Mutations in a minibinder for N-acetyl-gamma-glutamyl-phosphate reductase

Our target is a bacterial N-acetyl-gamma-glutamyl-phosphate reductase: MSERKARVKVGVVGATGYTGAELVRLLSSHPRVELTMLVSRTESGKSLAEVLPHLGGIDLPPLSTLDMERLASECEVVFLAGETGFAMEHAPVLLKTGVPEFAFPGYPAGSEKKILPSWSEKKILQVIDLSADFRLRDPALFQEWYGMPHRAPELLREALYGLPELTPPDAYRYARLIANPGCYPTASALALAPLLSADLVDSECIVIDAKSGVSGAGRSRVSVEYLFTELDENFKPYAVERHRHTPEIEQTLSGIAHQTVRVRFTPHLVPMRRGILCTTYARLRQPVAISDLHALYTTFYGDQPFVWVRPLGDFPATRDVYGSNRCDIGLTIDARTQMAVVISAIDNLVKGAAGQAIQNFNLLMGWEPTLGLPMAGIAP

The starting binder, our first template, is: MTLEEILKAANEKFLELKKDFDVETAQLNAIRYLFIFYNSGDITEKEWKELQRKVDKFVEENS

Structure prediction before any mutation:
């Protein structure tokens, strides 16, 4: 007999992109979620089945246009799965719902007042942003790497960078805005966090060699380089000199290490749909027994249901985590070079995007992190 | 801002919000004010938890 449970009303903006569609797929079977609004600026008015047949036959609302008043009135939580720039334009308006503006320091006076709902309701709307808009704390760093000024810098102090395994649980109790981590930062930070937390490595001698499936480019990217004949059987580096995830990785790891961390981050495009494999190299300050390093990692992640530290000698592949919210970690030490070698694998659309956002949503609600999320992948 | 100034501002926000909202809503938003300083790195986790406890005591005394 199924148990009747109170459900949270949820909206998804950008519902027809790869990340948005994956959010809808996972949320549609989440036992505590009622999907009330699915927003697509390009596909509004269509049924979801018309655009994404794999979601057909599921009882879901039709695709609608962006309507901030409806989002605020019909949703308790909104996932923003839009392109860079969308969330910093719209999240300030959503976050004013339910409480007077003077209750939140840093909000611009008089902005967006036409969209505010009636104050007869005492509800707090929460926002989970899957874009990069709120990940970097420093608005000058955002402008440097994203090529645009931050349009809501006052909210950066409030945005919680939601990498759950590295975030104090109490922070979720009071957060209203989640900056969902990038996929490469997720894999990289989880691989390196125990080393940096224990101050075992040279924080300025870290190399990250990362490999990703093509879905990381998004559904709307249409160009010659993404044609089947260009991608098939073709393994290549990209953004070698400059990638937007580099400052995000460095910010996250510097916070863990309590000192400046610099990384050499080199991403690659691999002819697969999903998956990230990160190989990380960090120079040890002192000799460390491999069994001690393994124990450090198993202790560090012992309470974290989605991180599996593989047995010594066992290293993850992207197939092992395909379709799951897991991050698998394998490690070794090369004593000849004094290098720790740590390898992580994730599904970039699940743990690297939509699944991470749902894990953050569960924590915002005070629920088990695993609720409605796949622990086991799909193999083959 | 000093810890004393942050605490005073949070307590003042509780009192202002209590005029128009229930105690739970006013308290939640006063604590969210503290969270912003922790999340931005202006105060440590230990300091943040101590300020929360002091706000909770202030709320109890003024509810």
């Amino acid at each position: 007999m199924s148990e009747r449970k109170a459900r949270v009303k949820v909206g998804v903006v950008g519902a027809t992109g790869y990340t948005g569609a994956e959010l809808v797929r996972l949320l549609s079977s989440h036992p505590r979620v009622e999907l009330t609004m699915l927003v697509s600026r390009t596909e509004s008015g269509k049924s979801l089945a018309e655009v994404l047949p794999h979601l057909g036959g599921i009882d879901l609302p039709p695709l609608s246009t962006l309507d901030m008043e409806r989002l605020a009135s019909e949703c308790e939580v909104v996932f923003l799965a839009g392109e860079t720039g969308f969330a910093m334009e719209h999240a300030p308006v959503l976050l004013k719902t339910g409480v007077p503006e003077f209750a939140f320091p840093g909000y611009p006076a008089g902005s967006e007042k036409k969209i505010l709902p009636s104050w007869s309701e005492k509800k707090i709307l929460q926002v989970i942003d899957l874009s990069a808009d709120f990940r970097l704390r420093d608005p000058a760093l955002f402008q440097e790497w994203y090529g645009m000024p931050h349009r809501a810098p006052e909210l950066l102090r409030e945005a919680l960078y939601g990498l759950p395994e590295l975030t104090p649980p109490d922070a979720y109790r009071y957060a209203r805005l989640i900056a969902n981590p990038g996929c490469y930062p997720t894999a990289s930070a989880l691989a390196l966090a125990p080393l940096l937390s224990a101050d075992l490595v040279d924080s300025e001698c870290i190399v990250i060699d990362a490999k990703s499936g093509v879905s990381g480019a998004g559904r709307s990217r249409v160009s010659v380089e993404y044609l089947f004949t260009e991608l098939d059987e073709n393994f290549k580096p990209y953004a070698v000199e400059r990638h937007r995830h580099t400052p995000e990785i460095e910010q996250t790891l510097s916070g863990i290490a309590h000192q400046t961390v610099r990384v050499r981050f080199t991403p690659h495009l691999v002819p697969m749909r999903r998956g990230i494999l990160c190989t990380t190299y960090a120079r040890l300050r002192q000799p460390v027994a491999i069994s001690d390093l393994h124990a450090l990692y198993t202790t560090f992640y012992g309470d974290q249901p989605f991180v599996w530290v593989r047995p010594l000698g066992d290293f993850p592949a992207t197939r092992d985590v395909y379709g799951s919210n897991r991050c698998d970690i394998g490690l070794t030490i090369d004593a000849r070079t004094q290098m720790a070698v740590v390898i992580s694998a994730i599904d970039n659309l699940v743990k690297g995007a939509a699944g991470q956002a749902i894990q953050n949503f569960n924590l915002l609600m005070g629920w088990e992190p695993t609720l409605g999320l796949p622990m086991a992948g799909i193999a083959p | 801002m000093t810890l004393e100034e942050i605490l005073k501002a949070a307590n003042e926000k509780f009192l202002e919000l209590k005029k128009d909202f229930d105690v739970e809503t006013a308290q939640l938003n006063a604590i969210r004010y503290l969270f912003i300083f922790y999340n931005s790195g202006d105060i440590t986790e230990k300091e943040w938890k101590e300020l929360q406890r002091k706000v909770d005591k202030f709320v109890e005394e003024n509810s």

All structures and effects on binding here are computed, and none has been tested by experiment.

1. We begin with two binder mutations, asparagine in place of Asp22 and threonine in place of Ser40. Asp22, in a loop, grazes target Lys122, while Ser40, on helix 2, hydrogen-bonds to target Arg157. For this mutant, the predicted affinity declines, so we keep the template. The binder moves, and Asn22 makes no lasting contact. Thr40 still touches Arg157, but the hydrogen bond goes, as does binder Asp42's salt bridge to that arginine. Threonine's extra methyl may fit poorly, though either mutation could be responsible.

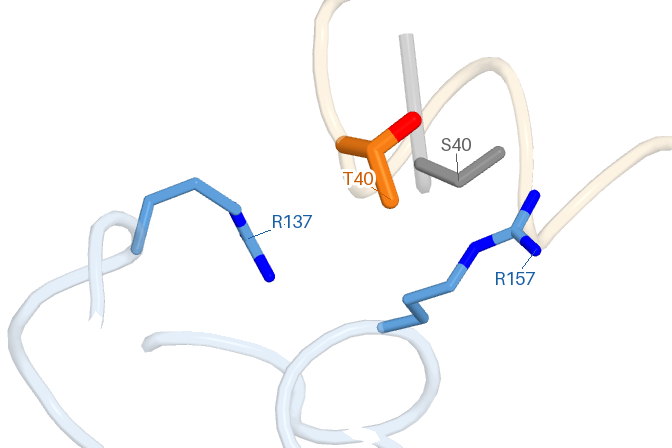
Threonine (orange) in place of Ser40 (gray), with target Arg137 and Arg157 (blue). These views use one predicted model apiece and draw its polar contacts as dashes; the discussion ignores those that don't recur across predictions.

2. Next comes methionine in place of Glu16, on helix 1, with glutamate in place of Ser40. Glu16 brushes target Phe102, and Ser40 has its bond to Arg157. This mutant shows much poorer predicted binding and is set aside. It cannot be placed reliably on the target, so we have no contacts to explain the loss.

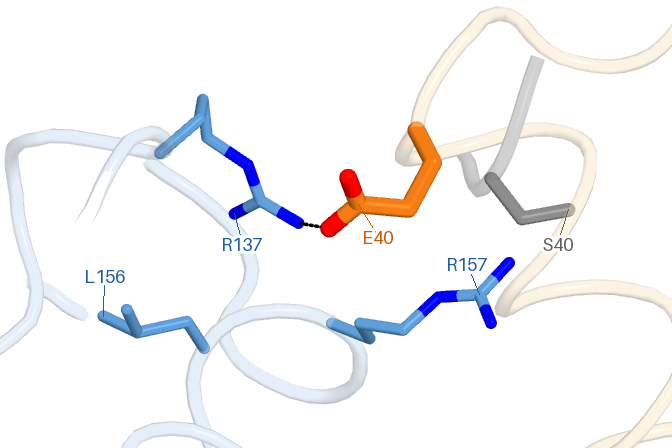
Glutamate in place of Ser40, with target Arg137, Leu156 and Arg157.

3. Now take valine in place of Phe21 and histidine in place of Tyr33. Phe21, in the loop, rests against target Pro100, while Tyr33, on helix 2, has no regular partner. The pair is expected to leave binding about as is, and the template stays. Val21 meets target Leu116 and His33 remains free, so one hydrophobic contact may simply replace another.

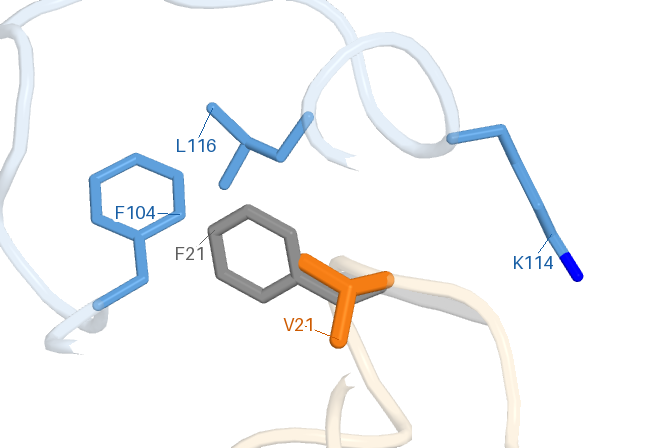
Valine in place of Phe21, the old binder overlaid on the new pose, with target Phe104, Lys114 and Leu116.

4. Here we have phenylalanine in place of Leu28, which lies on helix 2 against target Tyr174. For this mutant, the predicted affinity improves greatly, and it becomes the template. The binder settles differently, with Phe28 on the same tyrosine. An aromatic ring plausibly gives Tyr174 a broader surface to lie against than leucine does.

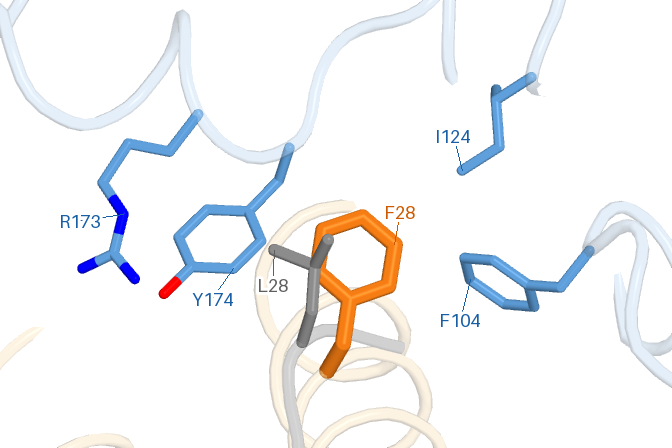
Phenylalanine in place of Leu28, with target Phe104, Ile124, Arg173 and Tyr174.

5. One turn along, consider isoleucine in place of Arg32. The arginine forms a salt bridge with target Glu158 and hydrogen-bonds to the backbone of Tyr174, although it also lies against the target's like-charged Arg176. The mutant shows far poorer modelled binding, so Arg32 stays. In the altered pose, Ile32 touches target Trp119 and Tyr174, and Phe28 reaches target Pro117. That packing apparently cannot repay the lost polar bonds.

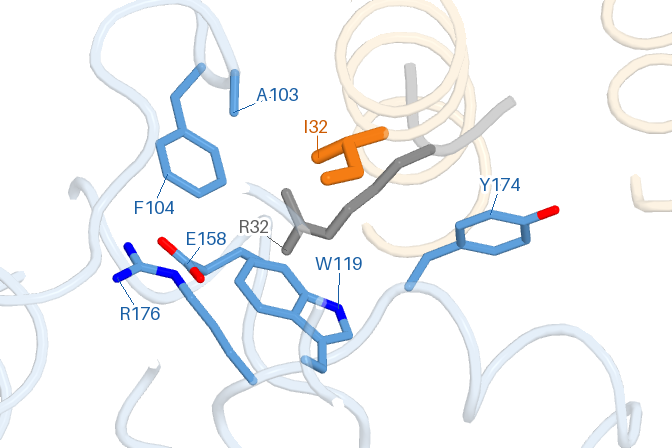
Isoleucine in place of Arg32, with target Ala103, Phe104, Trp119, Glu158, Tyr174 and Arg176.

6. This mutant has leucine in place of Phe21 and methionine in place of Asn29. In the current template, Phe21 contacts target Gly106, and Asn29, on helix 2, skims target Phe104. These mutations are expected to leave binding much as it is, and neither is kept. Leu21 and Met29 only graze target Lys114 and Leu116, respectively, and as the binder moves, its Arg32 trades target Arg176 for Trp119. Such light contacts probably contribute little.

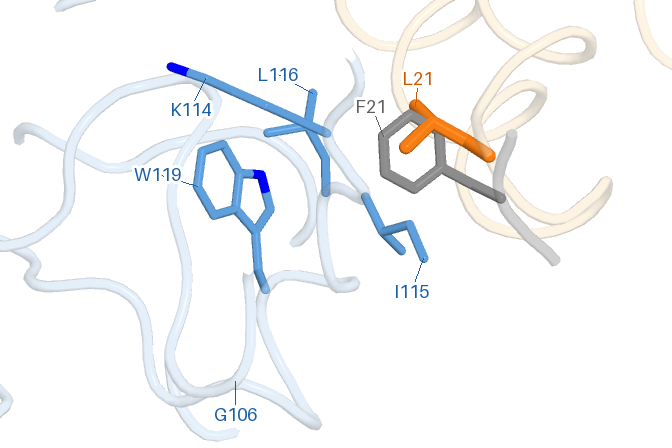
Leucine in place of Phe21, with target Gly106, Lys114, Ile115, Leu116 and Trp119.

7. Now we see tyrosine in place of Asn39, on helix 2. The asparagine hydrogen-bonds to the target backbone at Arg157 and Ala159, while its own backbone bonds to target Arg137. For this mutant, the predicted affinity declines sharply, and the template stands. No dependable bound arrangement emerges, so we can only suspect that the ring is too bulky this close to the target's main chain.

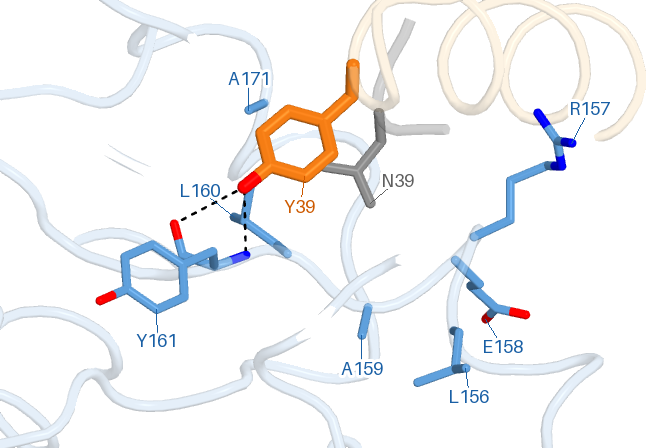
Tyrosine in place of Asn39, with target Leu156 through Tyr161 and Ala171.

8. Next is aspartate in place of Ser40, which in this template leans on target Arg157. The mutant shows poorer computed binding and is dropped. Asp40 does gain a salt bridge to Arg157, but binder Gln52 loses its hydrogen bond to target Tyr174, and binder Arg32 swaps target Arg176 for Trp119. Serine's small size may matter more here than a complementary charge.

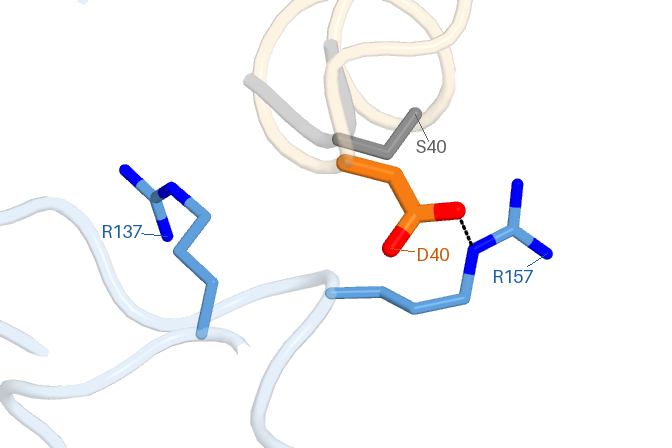
Aspartate in place of Ser40, with target Arg137 and Arg157.

9. Consider methionine in place of Phe35, a helix 2 residue nestled against target Ala171, Tyr174 and Ala175. This mutation is expected to weaken binding greatly, so we retain the phenylalanine. Met35 loses Ala171, the binder repositions, and its Trp48 leaves Tyr174. New contacts with target Phe102 and Glu158 do not compensate. A flexible chain probably fills this hydrophobic patch less well than a rigid ring.

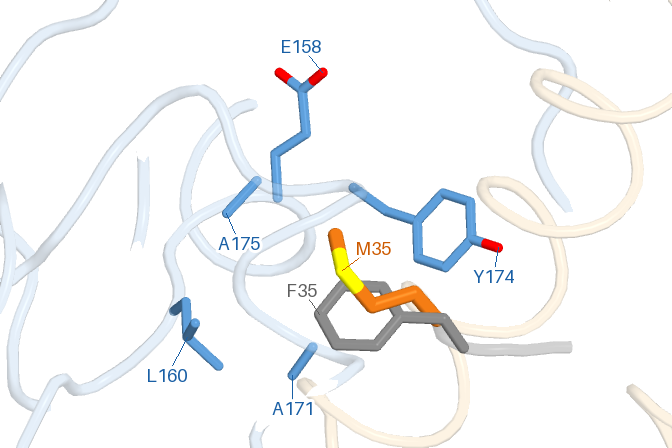
Methionine in place of Phe35, with target Glu158, Leu160, Ala171, Tyr174 and Ala175.

10. On helix 3, we have tyrosine in place of Glu45, which touches target Pro168. For this mutant, the predicted affinity improves, making it our template. Tyr45 keeps the proline contact and both touches and hydrogen-bonds to target Asp170. Elsewhere, binder Phe21 gains target Lys114, and Asn29 gains target Phe102. Tyrosine likely suits this spot by offering the proline a ring and the aspartate a hydroxyl, while removing a negative charge.

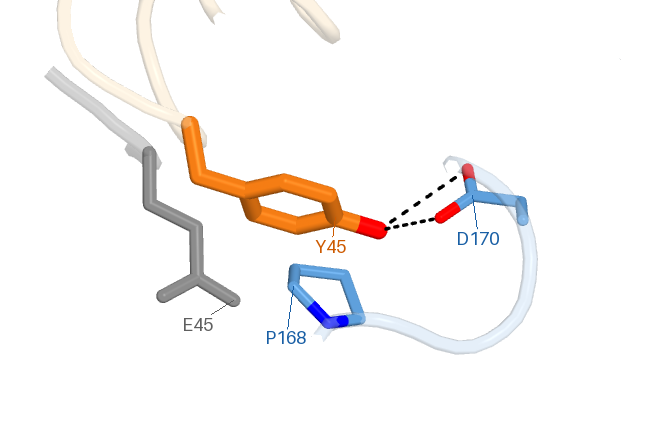
Tyrosine in place of Glu45, with target Pro168 and Asp170.

11. This mutant combines serine in place of Glu16 with methionine in place of Trp48. Glu16 now has no stable partner, while Trp48, on helix 3, covers target Asp170, Ala171 and Tyr174. The mutant shows poorer predicted binding and is not kept. Neither new residue holds on to the target, and as the binder moves, its Asn39 trades backbone bonds at target Arg157 and Ala159 for Glu158. Losing the large ring is the likelier cause, though it is not tested alone.

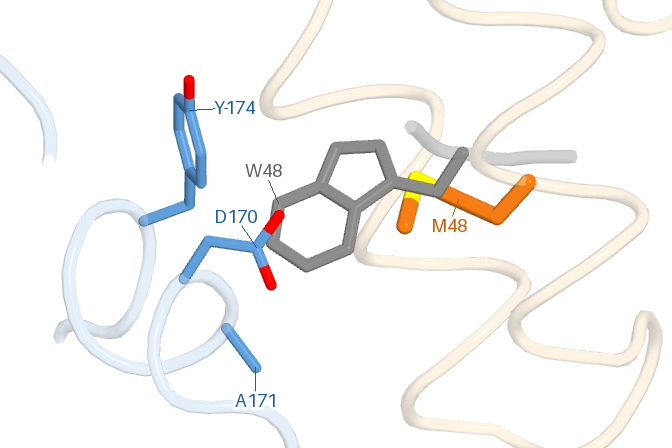
Methionine in place of Trp48, with target Asp170, Ala171 and Tyr174.

12. Now take serine in place of Asn39, which bonds to target Arg137, Arg157 and Ala159 and touches Leu160. The mutation is expected to leave binding roughly as is, so the template keeps asparagine. Ser39 preserves the Arg137 and Arg157 bonds and touches target Glu158. Binder Ser40 adds a backbone bond to Arg157, and Phe35 reaches Leu160. These gains may offset the lost Ala159 bond.

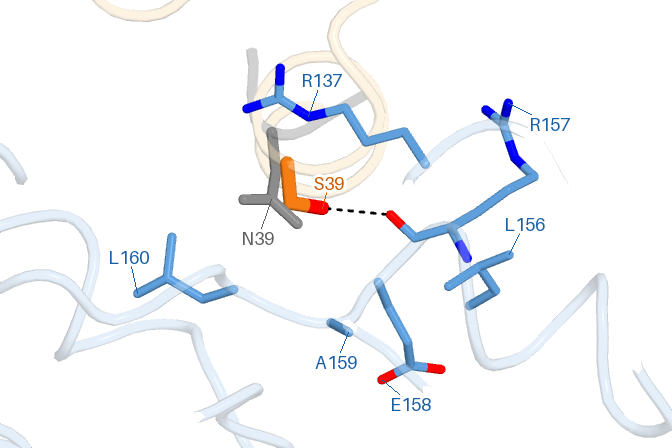
Serine in place of Asn39, with target Arg137 and Leu156 through Leu160.

13. Two helix 2 neighbours change together, with asparagine in place of Phe37 and tryptophan in place of Tyr38. Phe37 brushes target Arg157, and Tyr38 rests on target Pro168. For this mutant, the predicted affinity improves, and both mutations enter the template. The binder adjusts, with Asn37 still marginal and Trp38 spanning target Leu160, Pro168 and Ala171. Binder Phe35 also gains Leu160, while some other contacts lapse. Tryptophan's wider hydrophobic coverage may explain the gain, but we cannot separate the two mutations.

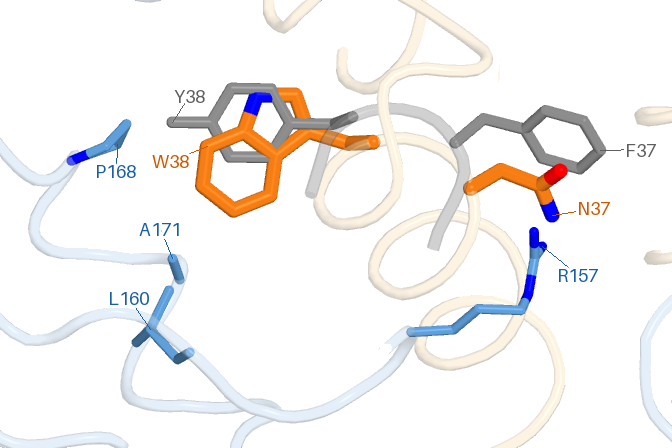
Tryptophan in place of Tyr38 and asparagine in place of Phe37, with target Arg157, Leu160, Pro168 and Ala171.

14. Next come histidine in place of Thr25 and isoleucine in place of Trp48. Thr25, early in helix 2, makes no persistent contact, while Trp48 lies against target Ala171 and Tyr174. This mutant shows far poorer modelled binding and is discarded. His25 finds target Phe102, but Ile48 fails to engage, and the displaced binder's Phe35 leaves target Leu160 and Ala175 for Asp170. Again with a second mutation present, we can only infer that Trp48 helps seat the binder.

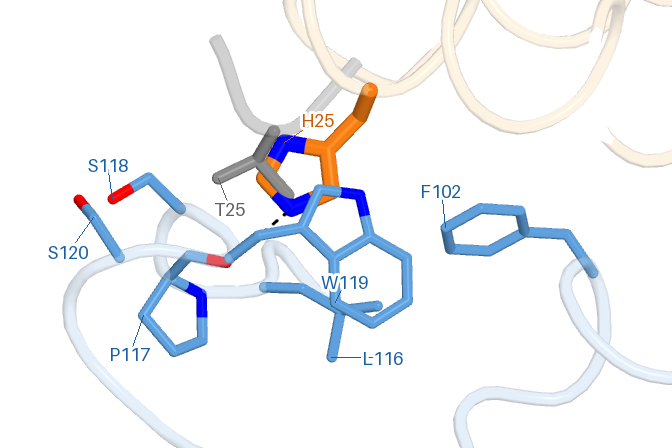
Histidine in place of Thr25, with target Phe102 and Leu116 through Ser120.

15. Here is arginine in place of Glu16, which has no consistent contact with the target. The mutation is expected to leave binding essentially as is, and the template remains. Arg16 finds no partner either, which is probably why reversing the charge matters so little.

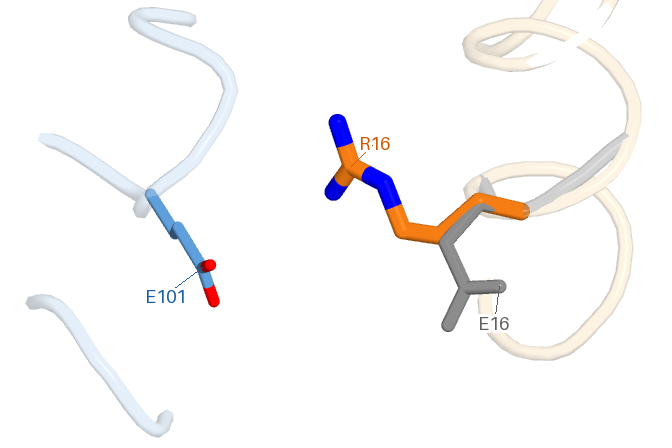
Arginine in place of Glu16, the old binder overlaid on the new pose, with target Glu101.

16. At the same unengaged position, we have tryptophan in place of Glu16. For this mutant, the predicted affinity holds about steady, so we keep glutamate. Trp16 just reaches target Ala103 and Tyr107, and binder Asp20 picks up target Lys113. These contacts seem too peripheral to matter.

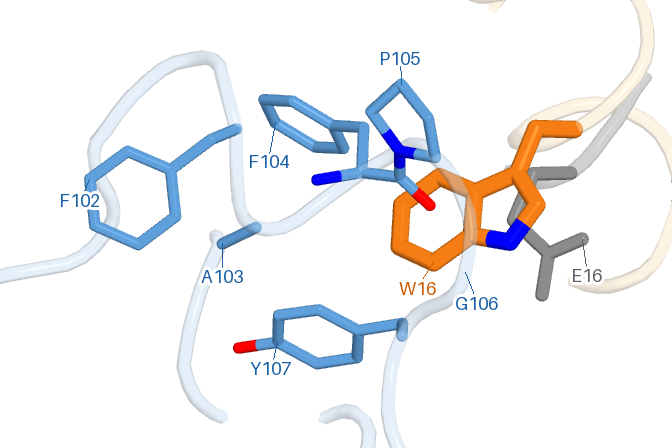
Tryptophan in place of Glu16, with target Phe102 through Tyr107.

The best design of the series is therefore mutant 13, carrying Phe28, Asn37, Trp38 and Tyr45, and it is predicted to bind far better than the start: MTLEEILKAANEKFLELKKDFDVETAQFNAIRYLFINWNSGDITYKEWKELQRKVDKFVEENS

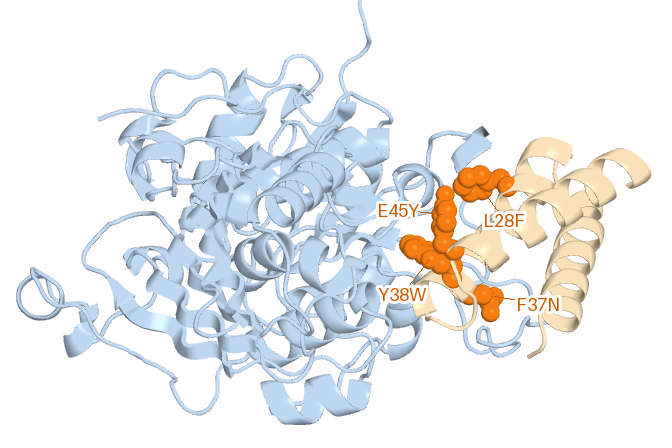
The final complex, with the target pale blue, the binder pale orange and side chains that differ from the start as orange spheres.

So what does this target want? The predictions favor aromatic side chains on binder helices 2 and 3. Phe28, Phe35 and Trp48 gather with Ile31 around target Tyr174, Trp38 covers target Leu160, Pro168 and Ala171, and Tyr45 offers a hydroxyl to target Asp170. Around that core, they favor arginine at binder position 32 for target Glu158, a small polar residue such as asparagine or serine at 39, and serine at 40. Binder Asp42 and Lys49 add salt bridges to target Arg157 and Asp170, though neither is varied here.

The substitutions tried at binder positions 16 and 21 offer no predicted gain. The predictions disfavor replacing the rings at 35 or 48 with nonaromatic chains, giving up the polar bonds at 32, placing a bulky ring at 39, and enlarging 40, even for a salt bridge.